The surface this binder covers on DNA-deoxyinosine glycosylase from Bacteroidaceae is made largely of loops. One stretch offers serines, a leucine and an aspartate, another presents an asparagine and a run of small residues, and several lysines lie around them. The binder is a helical minibinder of 77 residues.

Target sequence: MKKDELLKNRVQSLPPIIDESSEILILGTMPGKESLRSKEYYAAPNNSFWKIMKRLFNSNMEFKNYEEKVSCLKKHHIALWDTLQSCERESSLDSNIKEEEYNDIDDLLSRYPQIKKVIFNGKKAANYYKTRLPSSIAYSTSNACAKKVEEKIQNWSNVLNAKY

Starting binder sequence: QNEERLAEVKKFIDDQNIELDDVDDPSEDMFQVFAEMIRLARESTAPAEEKDKLMDAYLDRLHAARDKHLDEKKAQQ

Folding the sequences together gives this model.
């Protein structure tokens, strides 16, 4: 069946990390394979997101587990989501993303009006959603972005207005 | 021709959402890595998991070639 064939490669994105104190929403495109498997944002070992967050917000100390990562973001009023709700993807190659369905980010922002800024994790996320809030595009934390980790830390420090 | 190779590389970078500063002057090593990445993306029949592993390895090689290229540029100044 065509519907059954489409569903065999279909992946669903993760629910947002968010609460009533969130002031900044970070949007990626779609979780990678490791993140979908573990149900943890930015789980790929070569993704620099958590290296950056620990540098900016955890005194460069390792997080003990995912719950600590989530707590750190909430403590600093940072929400996470992705622009895509679901898509078909045969591999992690971005050129293979098909049949996109989008998260309703305008609805999320209406439910969390304390969010005042959007940060896109990479250029592709910014192509999938246009916000009326102040926004910035940060260097992608993915290994597909060739910036060195320290350059990414400096860039994210600037867009998050976080000194380290 | 370098112009044709550069155009193909720039298209691939955009298609794959690769972020690389100042890609207008790739080294030969970088072109070779891009050629392998393009072949993997377009022509490989390998299982998706194997393609993902190979792409990650090529990205690591691309970063190393980019770093070498930057170091060589500094040495020529």
């Amino acid at each position: 069946m065509k519907k059954d064939e489409l569903l065999k490669n279909r992946v669903q994105s993760l629910p947002p990390i968010i609460d009533e104190s969130s002031e900044i929403l970070i949007l990626g495109t779609m979780p990678g394979k490791e993140s979908l498997r573990s149900k943890e944002y930015y789980a790929a070992p070569n993704n620099s997101f958590w290296k950056i967050m620990k540098r900016l917000f955890n005194s460069n100390m390792e997080f003990k587990n995912y719950e600590e990562k989530v707590s750190c973001l909430k403590k600093h009023h940072i929400a996470l989501w992705d622009t895509l709700q679901s898509c078909e993807r045969e591999s992690s190659l971005d050129s293979n993303i098909k049949e996109e369905e989008y998260n309703d980010i305008d609805d999320l922002l209406s439910r969390y009006p304390q969010i005042k800024k959007v940060i896109f994790n990479g250029k592709k996320a910014a192509n999938y959603y246009k916000t009326r809030l102040p926004s910035s595009i940060a260097y992608s934390t993915s290994n597909a972005c060739a910036k060195k980790v320290e350059e990414k830390i400096q860039n994210w420090s600037n867009v998050l207005n976080a000194k380290y | 021709q370098n112009e044709e190779r550069l155009a193909e590389v720039k298209k691939f970078i955009d298609d794959q959402n690769i972020e690389l500063d100042d890609v207008d002057d790739p080294s030969e090593d970088m072109f070779q890595v891009f050629a392998e990445m393009i072949r993997l993306a377009r022509e490989s029949t390998a299982p998706a998991e194997e393609k993902d592993k190979l792409m990650d390895a090529y990205l690591d090689r691309l970063h190393a070639a980019r770093d070498k290229h930057l170091d060589e540029k500094k040495a020529q100044q």

All structures here, and the effect of every swap on binding, are computed predictions rather than measurements.

At the start, binder Gln16 at the end of helix 1 hydrogen-bonds to target Asp94 and Ser95, and the following loop pairs its backbone with target Ala144 and Ala146. Binder helix 3 reaches from target Ser91 across to Lys148. Each mutant is built on and compared with the baseline, meaning the best design so far.

Leu20Val/Leu59Ile against the baseline is roughly a tie in predicted binding. In the binder's loop, Val20 rests on target Ala146 as leucine does, and on helix 3, Ile59 keeps the contact with target Asn143 and Ala144. Binder Arg66 picks up target Ala146 and binder Asp67 forms a salt bridge with target Lys148, to no clear benefit. These conservative swaps are not kept.

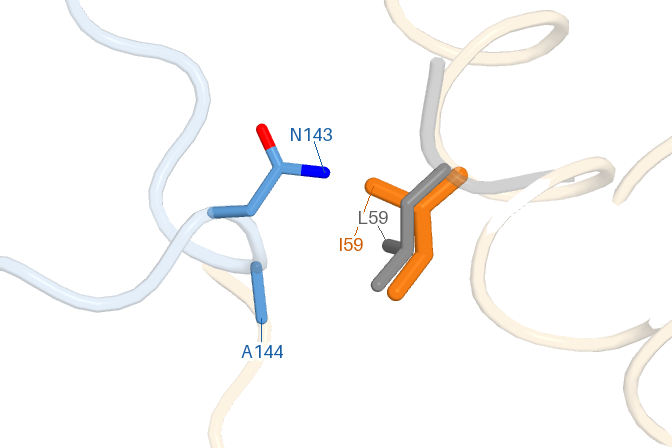
Leu59Ile beside target Asn143 and Ala144, with the old side chain in gray, the new one in orange and target residues in blue. Throughout, dashed lines are the polar contacts of just the one model drawn; the text follows the consensus of the predictions, so the two can differ.

In the Glu19His/Glu49Ile mutant, predicted recognition of the target is poorer. Binder Glu19 ties the loop to the backbone of target Lys123, Ser140, Ala144 and Ala146, whereas Glu49 on helix 3 only grazes target Lys33. The mutant cannot be placed reliably on the target. Its richer contacts make Glu19 the likelier loss, though the two swaps are not separated.

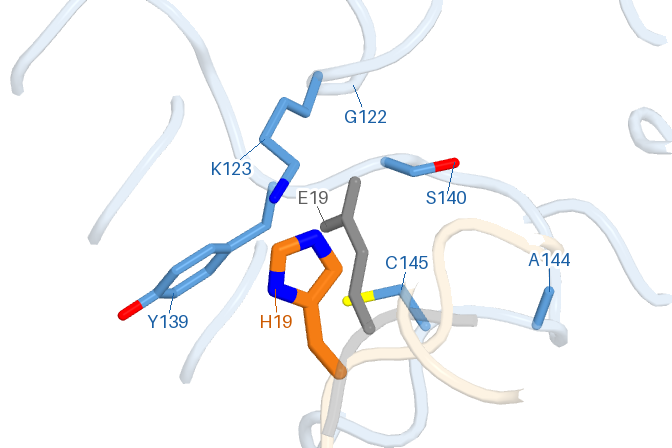
Glu19His with target Lys123, Tyr139, Ser140, Ala144 and Cys145.

Benchmarked against the baseline, Asn17Lys ranks lower for predicted binding. Asn17, in the binder's loop, lies against target Lys124, and the mutant has no dependable bound structure. A plausible reason is repulsion, since the swap brings a positive charge next to target Lys123 and Lys124.

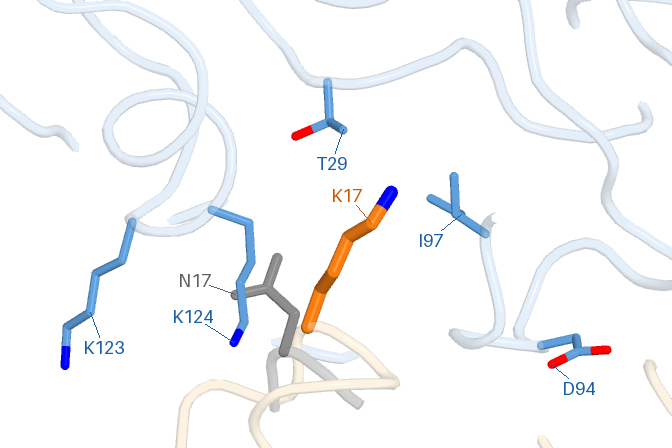
Asn17Lys with target Asp94, Lys123 and Lys124.

The Gln16Lys mutant shows reduced binding in the prediction. The binder's glutamine hydrogen-bonds to target Ser95 and the backbone of Asp94, while the lysine version has no settled position on the target. An amide can both donate and accept hydrogen bonds, and lysine, which only donates, may be unable to reproduce that arrangement.

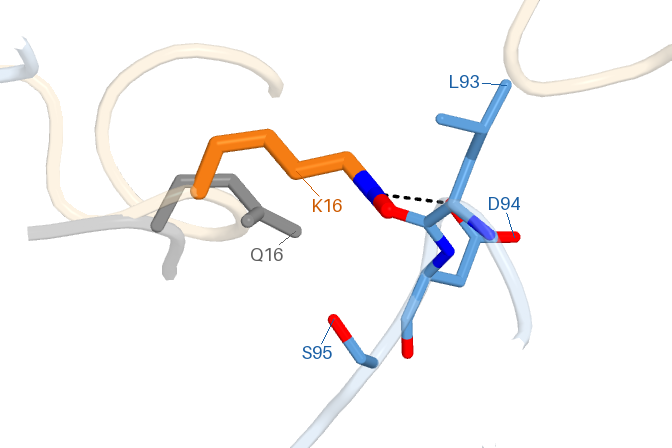
Gln16Lys with target Leu93, Asp94 and Ser95.

Glu19Thr/His63Ile against the baseline comes out about even for modelled binding. Binder Thr19 keeps the backbone pairing with target Ala144 and Ala146 and still touches Cys145, but gives up the bonds to Lys123 and Ser140. On helix 3, Ile63 stays against target Ala146 and loses histidine's hold on Asn143. Binder Asp56 replaces Asp60 as a partner for that asparagine, and binder Ile18 leaves target Ala144. The lost bonds seem dispensable or compensated here, and the baseline stays as it is.

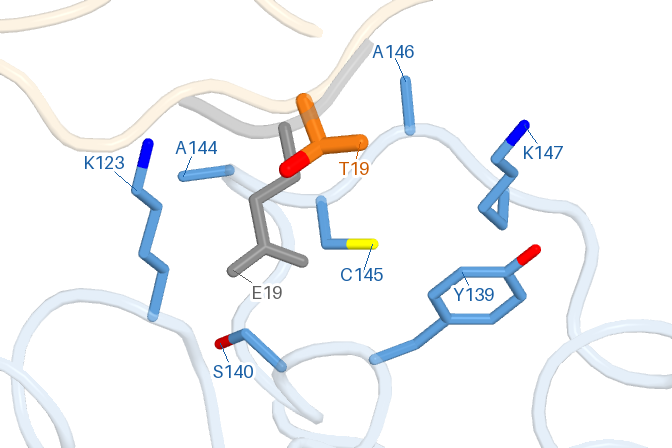
Glu19Thr with target Lys123, Ser140, Ala144, Cys145 and Ala146.

With Gln16Ser/Asp21Arg, recognition of the target is predicted to be poorer. Serine may be too short to reach target Asp94 and Ser95, and arginine puts a positive charge where the binder's loop has a salt bridge to target Lys147. Either could be responsible, and there is no trustworthy complex to inspect.

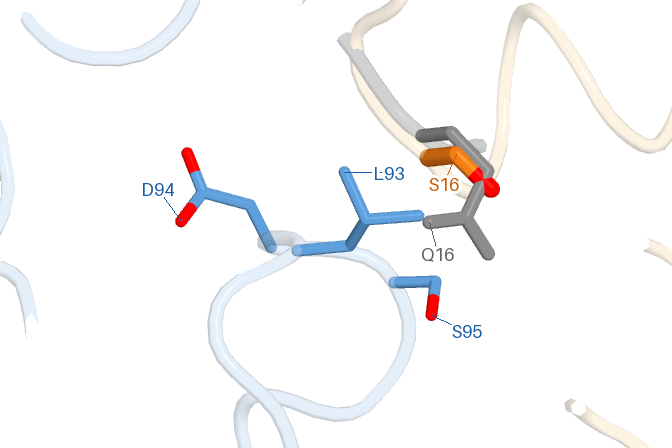
Gln16Ser with target Leu93, Asp94 and Ser95.

Set against the baseline, Ala57Glu/Leu59Phe ranks far higher for predicted binding. Both swaps are on helix 3, where position 57 has no steady target contact before or after. Phe59 keeps leucine's contacts with target Asn143 and Ala144 and also reaches Leu93, so the larger ring may help by spanning the two stretches of the site. Binder Asp56 takes over the bond to target Asn143 from Asp60, and binder Arg66 gains a salt bridge to target Glu151. The binder's Ile18 and Glu19 let go of target Ala144 and Lys123, respectively. Neither swap is tested alone, and both enter the new baseline.

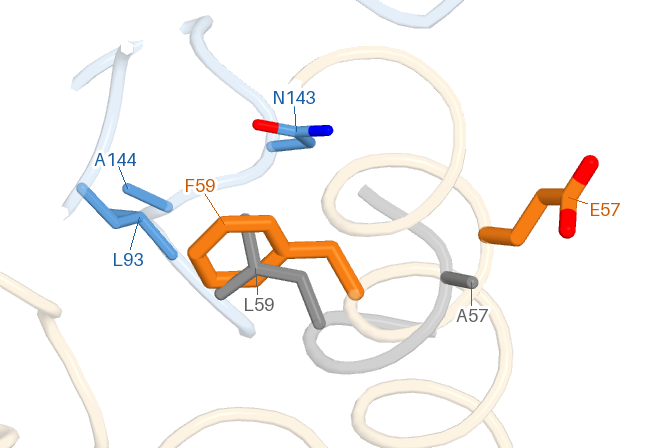
Leu59Phe and Ala57Glu with target Leu93, Asn143 and Ala144.

The Lys51Tyr/Phe59Leu mutant shows greatly reduced computed binding. Lys51 on binder helix 3 has no lasting contact with the target, while returning to Leu59 removes the ring that lies across target Leu93, Asn143 and Ala144. No convincing complex emerges. This fits an important role for phenylalanine, although Tyr51 may do harm of its own.

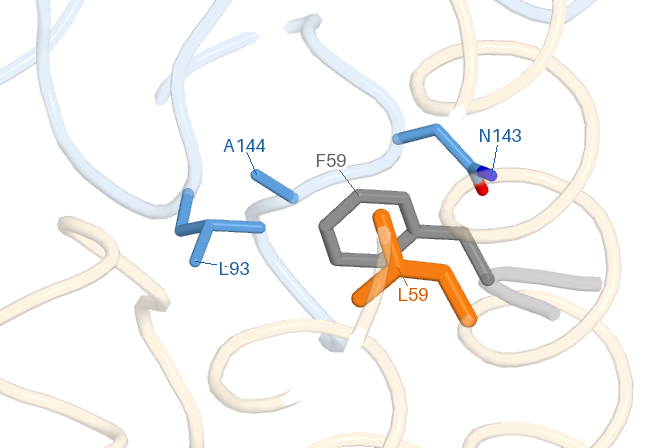
Phe59Leu with target Leu93, Asn143 and Ala144.

For Glu19Leu/Glu49Leu against the baseline, a large predicted advantage goes to the baseline. Binder Glu19 hydrogen-bonds to the backbone of target Ser140 and lies against Cys145, and binder Glu49 just brushes target Lys33. The mutant's placement is uncertain. Trading two acids for hydrophobic side chains may suit this lysine-rich surface poorly, but the near tie with Thr19 suggests that losing the charge at 19 is not the whole explanation.

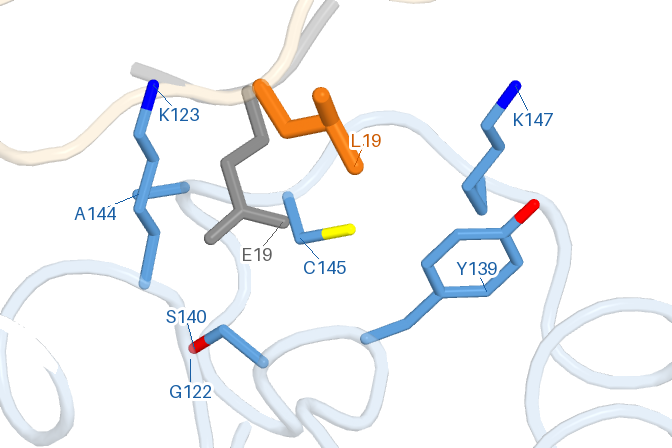
Glu19Leu with target Lys123, Tyr139, Ser140, Cys145 and Lys147.

In the Phe31Leu/Lys53Arg mutant, modelled recognition of the target is better. Neither position 31 on helix 2 nor position 53 on helix 3 makes steady contact, with old or new side chains. Elsewhere, binder Asn17 gains a hydrogen bond to target Asp94, and binder Gln16 regains its bond to that residue's backbone. The effect may be indirect, through the way the helices sit, and cannot be assigned to one swap. Both are carried forward.

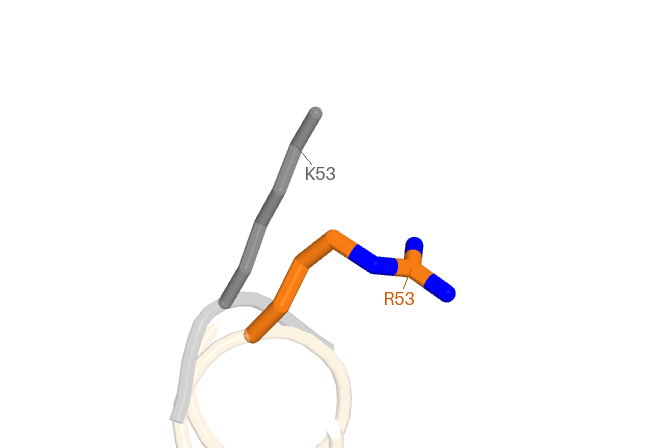
Lys53Arg, with no target residue near enough to draw.

Compared with the baseline, Asp52Gln ranks far lower for expected binding. Asp52 on binder helix 3 forms a salt bridge with target Lys33, nestles against Ser91 and Ser92, and hydrogen-bonds to both the side chain and backbone of Ser92. With glutamine, the binder finds no reliable fit. The short carboxylate probably supplies a charge and geometry that a longer, neutral amide cannot.

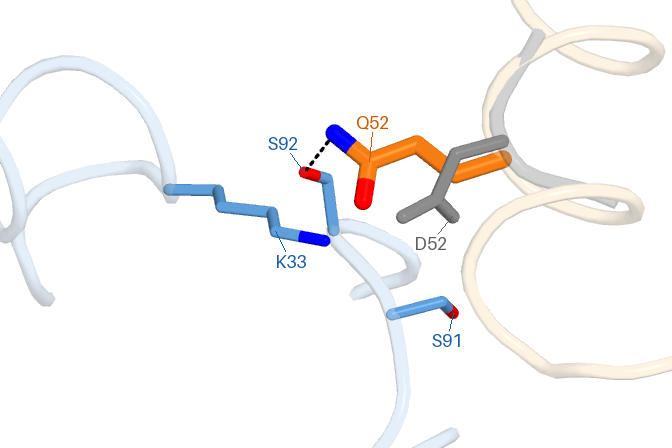
Asp52Gln with target Lys33, Ser91 and Ser92.

The Pro26Leu mutant shows improved predicted binding. This binder loop position has no steady target contact as either residue, and the contact gained is a hydrogen bond from binder Gln16 to the backbone of target Ser95. Removing proline's backbone restraint might let the loop settle differently, but the contacts do not establish a cause. Leu26 joins the baseline.

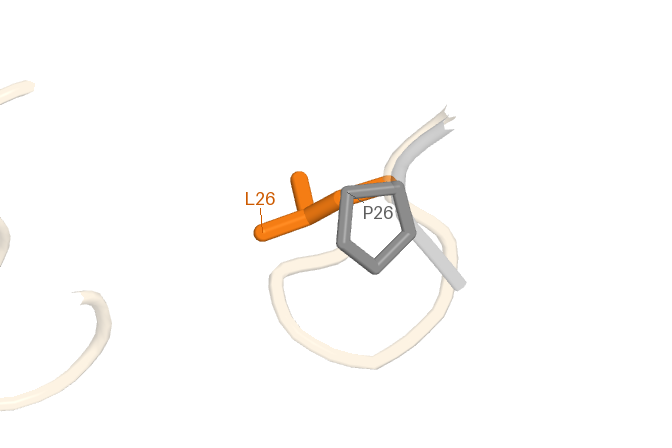
Pro26Leu, with no target residue near enough to draw.

For Glu19Phe against the baseline, the advantage in computed binding goes to the baseline. Binder Phe19 preserves the backbone pairing and the contact with target Cys145, but leaves Ser140 to lie against Tyr139 and Lys147. Binder Gln16 also loses its bonds to the backbone of target Asp94 and Ser95, which suggests that accommodating the ring shifts the end of helix 1.

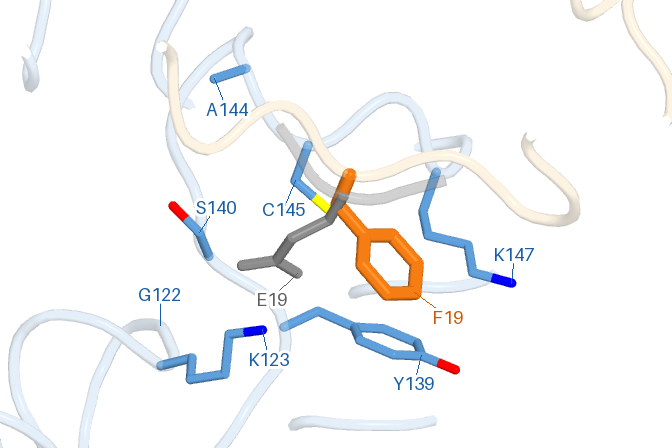
Glu19Phe with target Tyr139, Ser140, Cys145 and Lys147.

With Ala48Leu/Arg66Glu, predicted recognition is far poorer. On binder helix 3, Ala48 sits against target Glu90, while Arg66 lies along target Ala146 and Lys147 and pairs with Glu151. The mutant gives no credible bound arrangement. Glu66 would remove a like-charge pairing with Lys147 but turn the Glu151 salt bridge into repulsion, and Leu48 may crowd Glu90. Their shares of the loss are unknown.

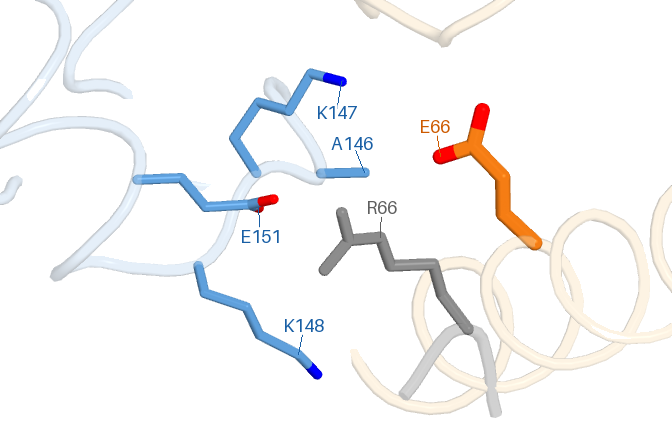
Arg66Glu with target Ala146, Lys147, Lys148 and Glu151.

Benchmarked against the baseline, Glu19Tyr ranks far lower for predicted binding. Like phenylalanine, binder Tyr19 keeps the backbone pairing and trades target Ser140 for Tyr139 and Lys147, and binder Gln16 again loses its bonds to the target backbone. A new hydrogen bond from binder Arg66 to the backbone of target Ala146 does not make up for this. The contacts do not explain why tyrosine costs more than phenylalanine.

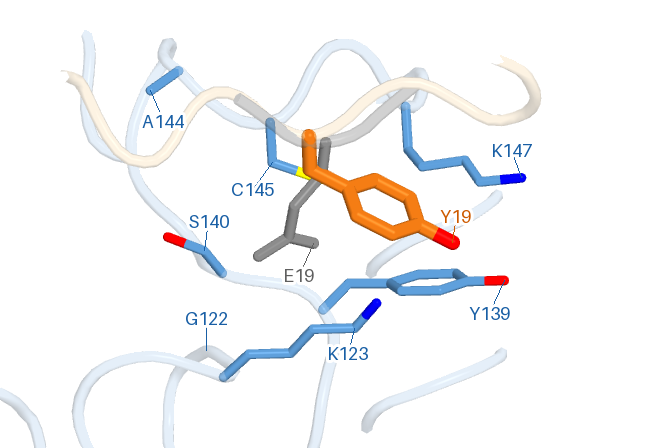
Glu19Tyr with target Tyr139, Ser140, Cys145 and Lys147.

The best design carries Pro26Leu/Phe31Leu/Lys53Arg/Ala57Glu/Leu59Phe. It ranks far above the start for predicted binding, and its interface is modelled with confidence.

Final binder sequence: QNEERLAEVKKFIDDQNIELDDVDDLSEDMLQVFAEMIRLARESTAPAEEKDRLMDEYFDRLHAARDKHLDEKKAQQ

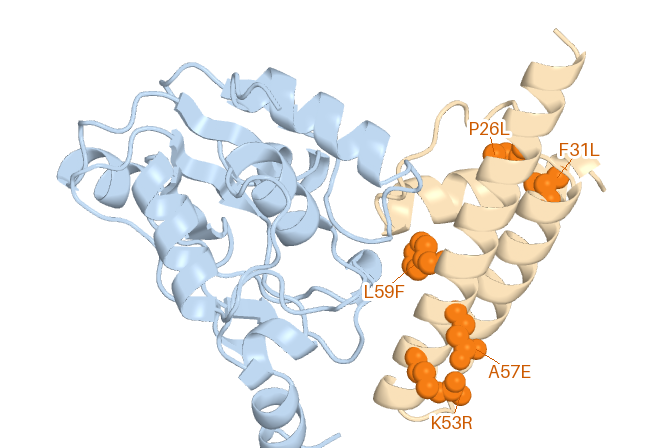
The whole final complex, with the target in pale blue, the binder in pale orange and side chains that differ from the start as orange spheres.

The predictions favor a binder that meets this target's loops with well-placed polar groups. Binder position 52 wants a short acid for target Lys33 and Ser92, and positions 16 and 17 do better as neutral amides near target Asp94 than as lysines. Binder position 19 pairs its backbone with target Ala144 and Ala146. Glutamate suits it and threonine appears tolerable, whereas phenylalanine and tyrosine are disfavored, as are histidine and leucine when combined with swaps at 49.

Evidence from paired swaps points to an aromatic ring at binder position 59, which in the final complex rests on target Asn143 and Ala144. It also supports keeping an acid at 21 for target Lys147, arginine at 66 for target Glu151, and perhaps a small residue at 48. The predictions argue against reversing those charges or adding lysine at 16 or 17, and they suggest that positions away from the target, such as 26, can still improve the fit.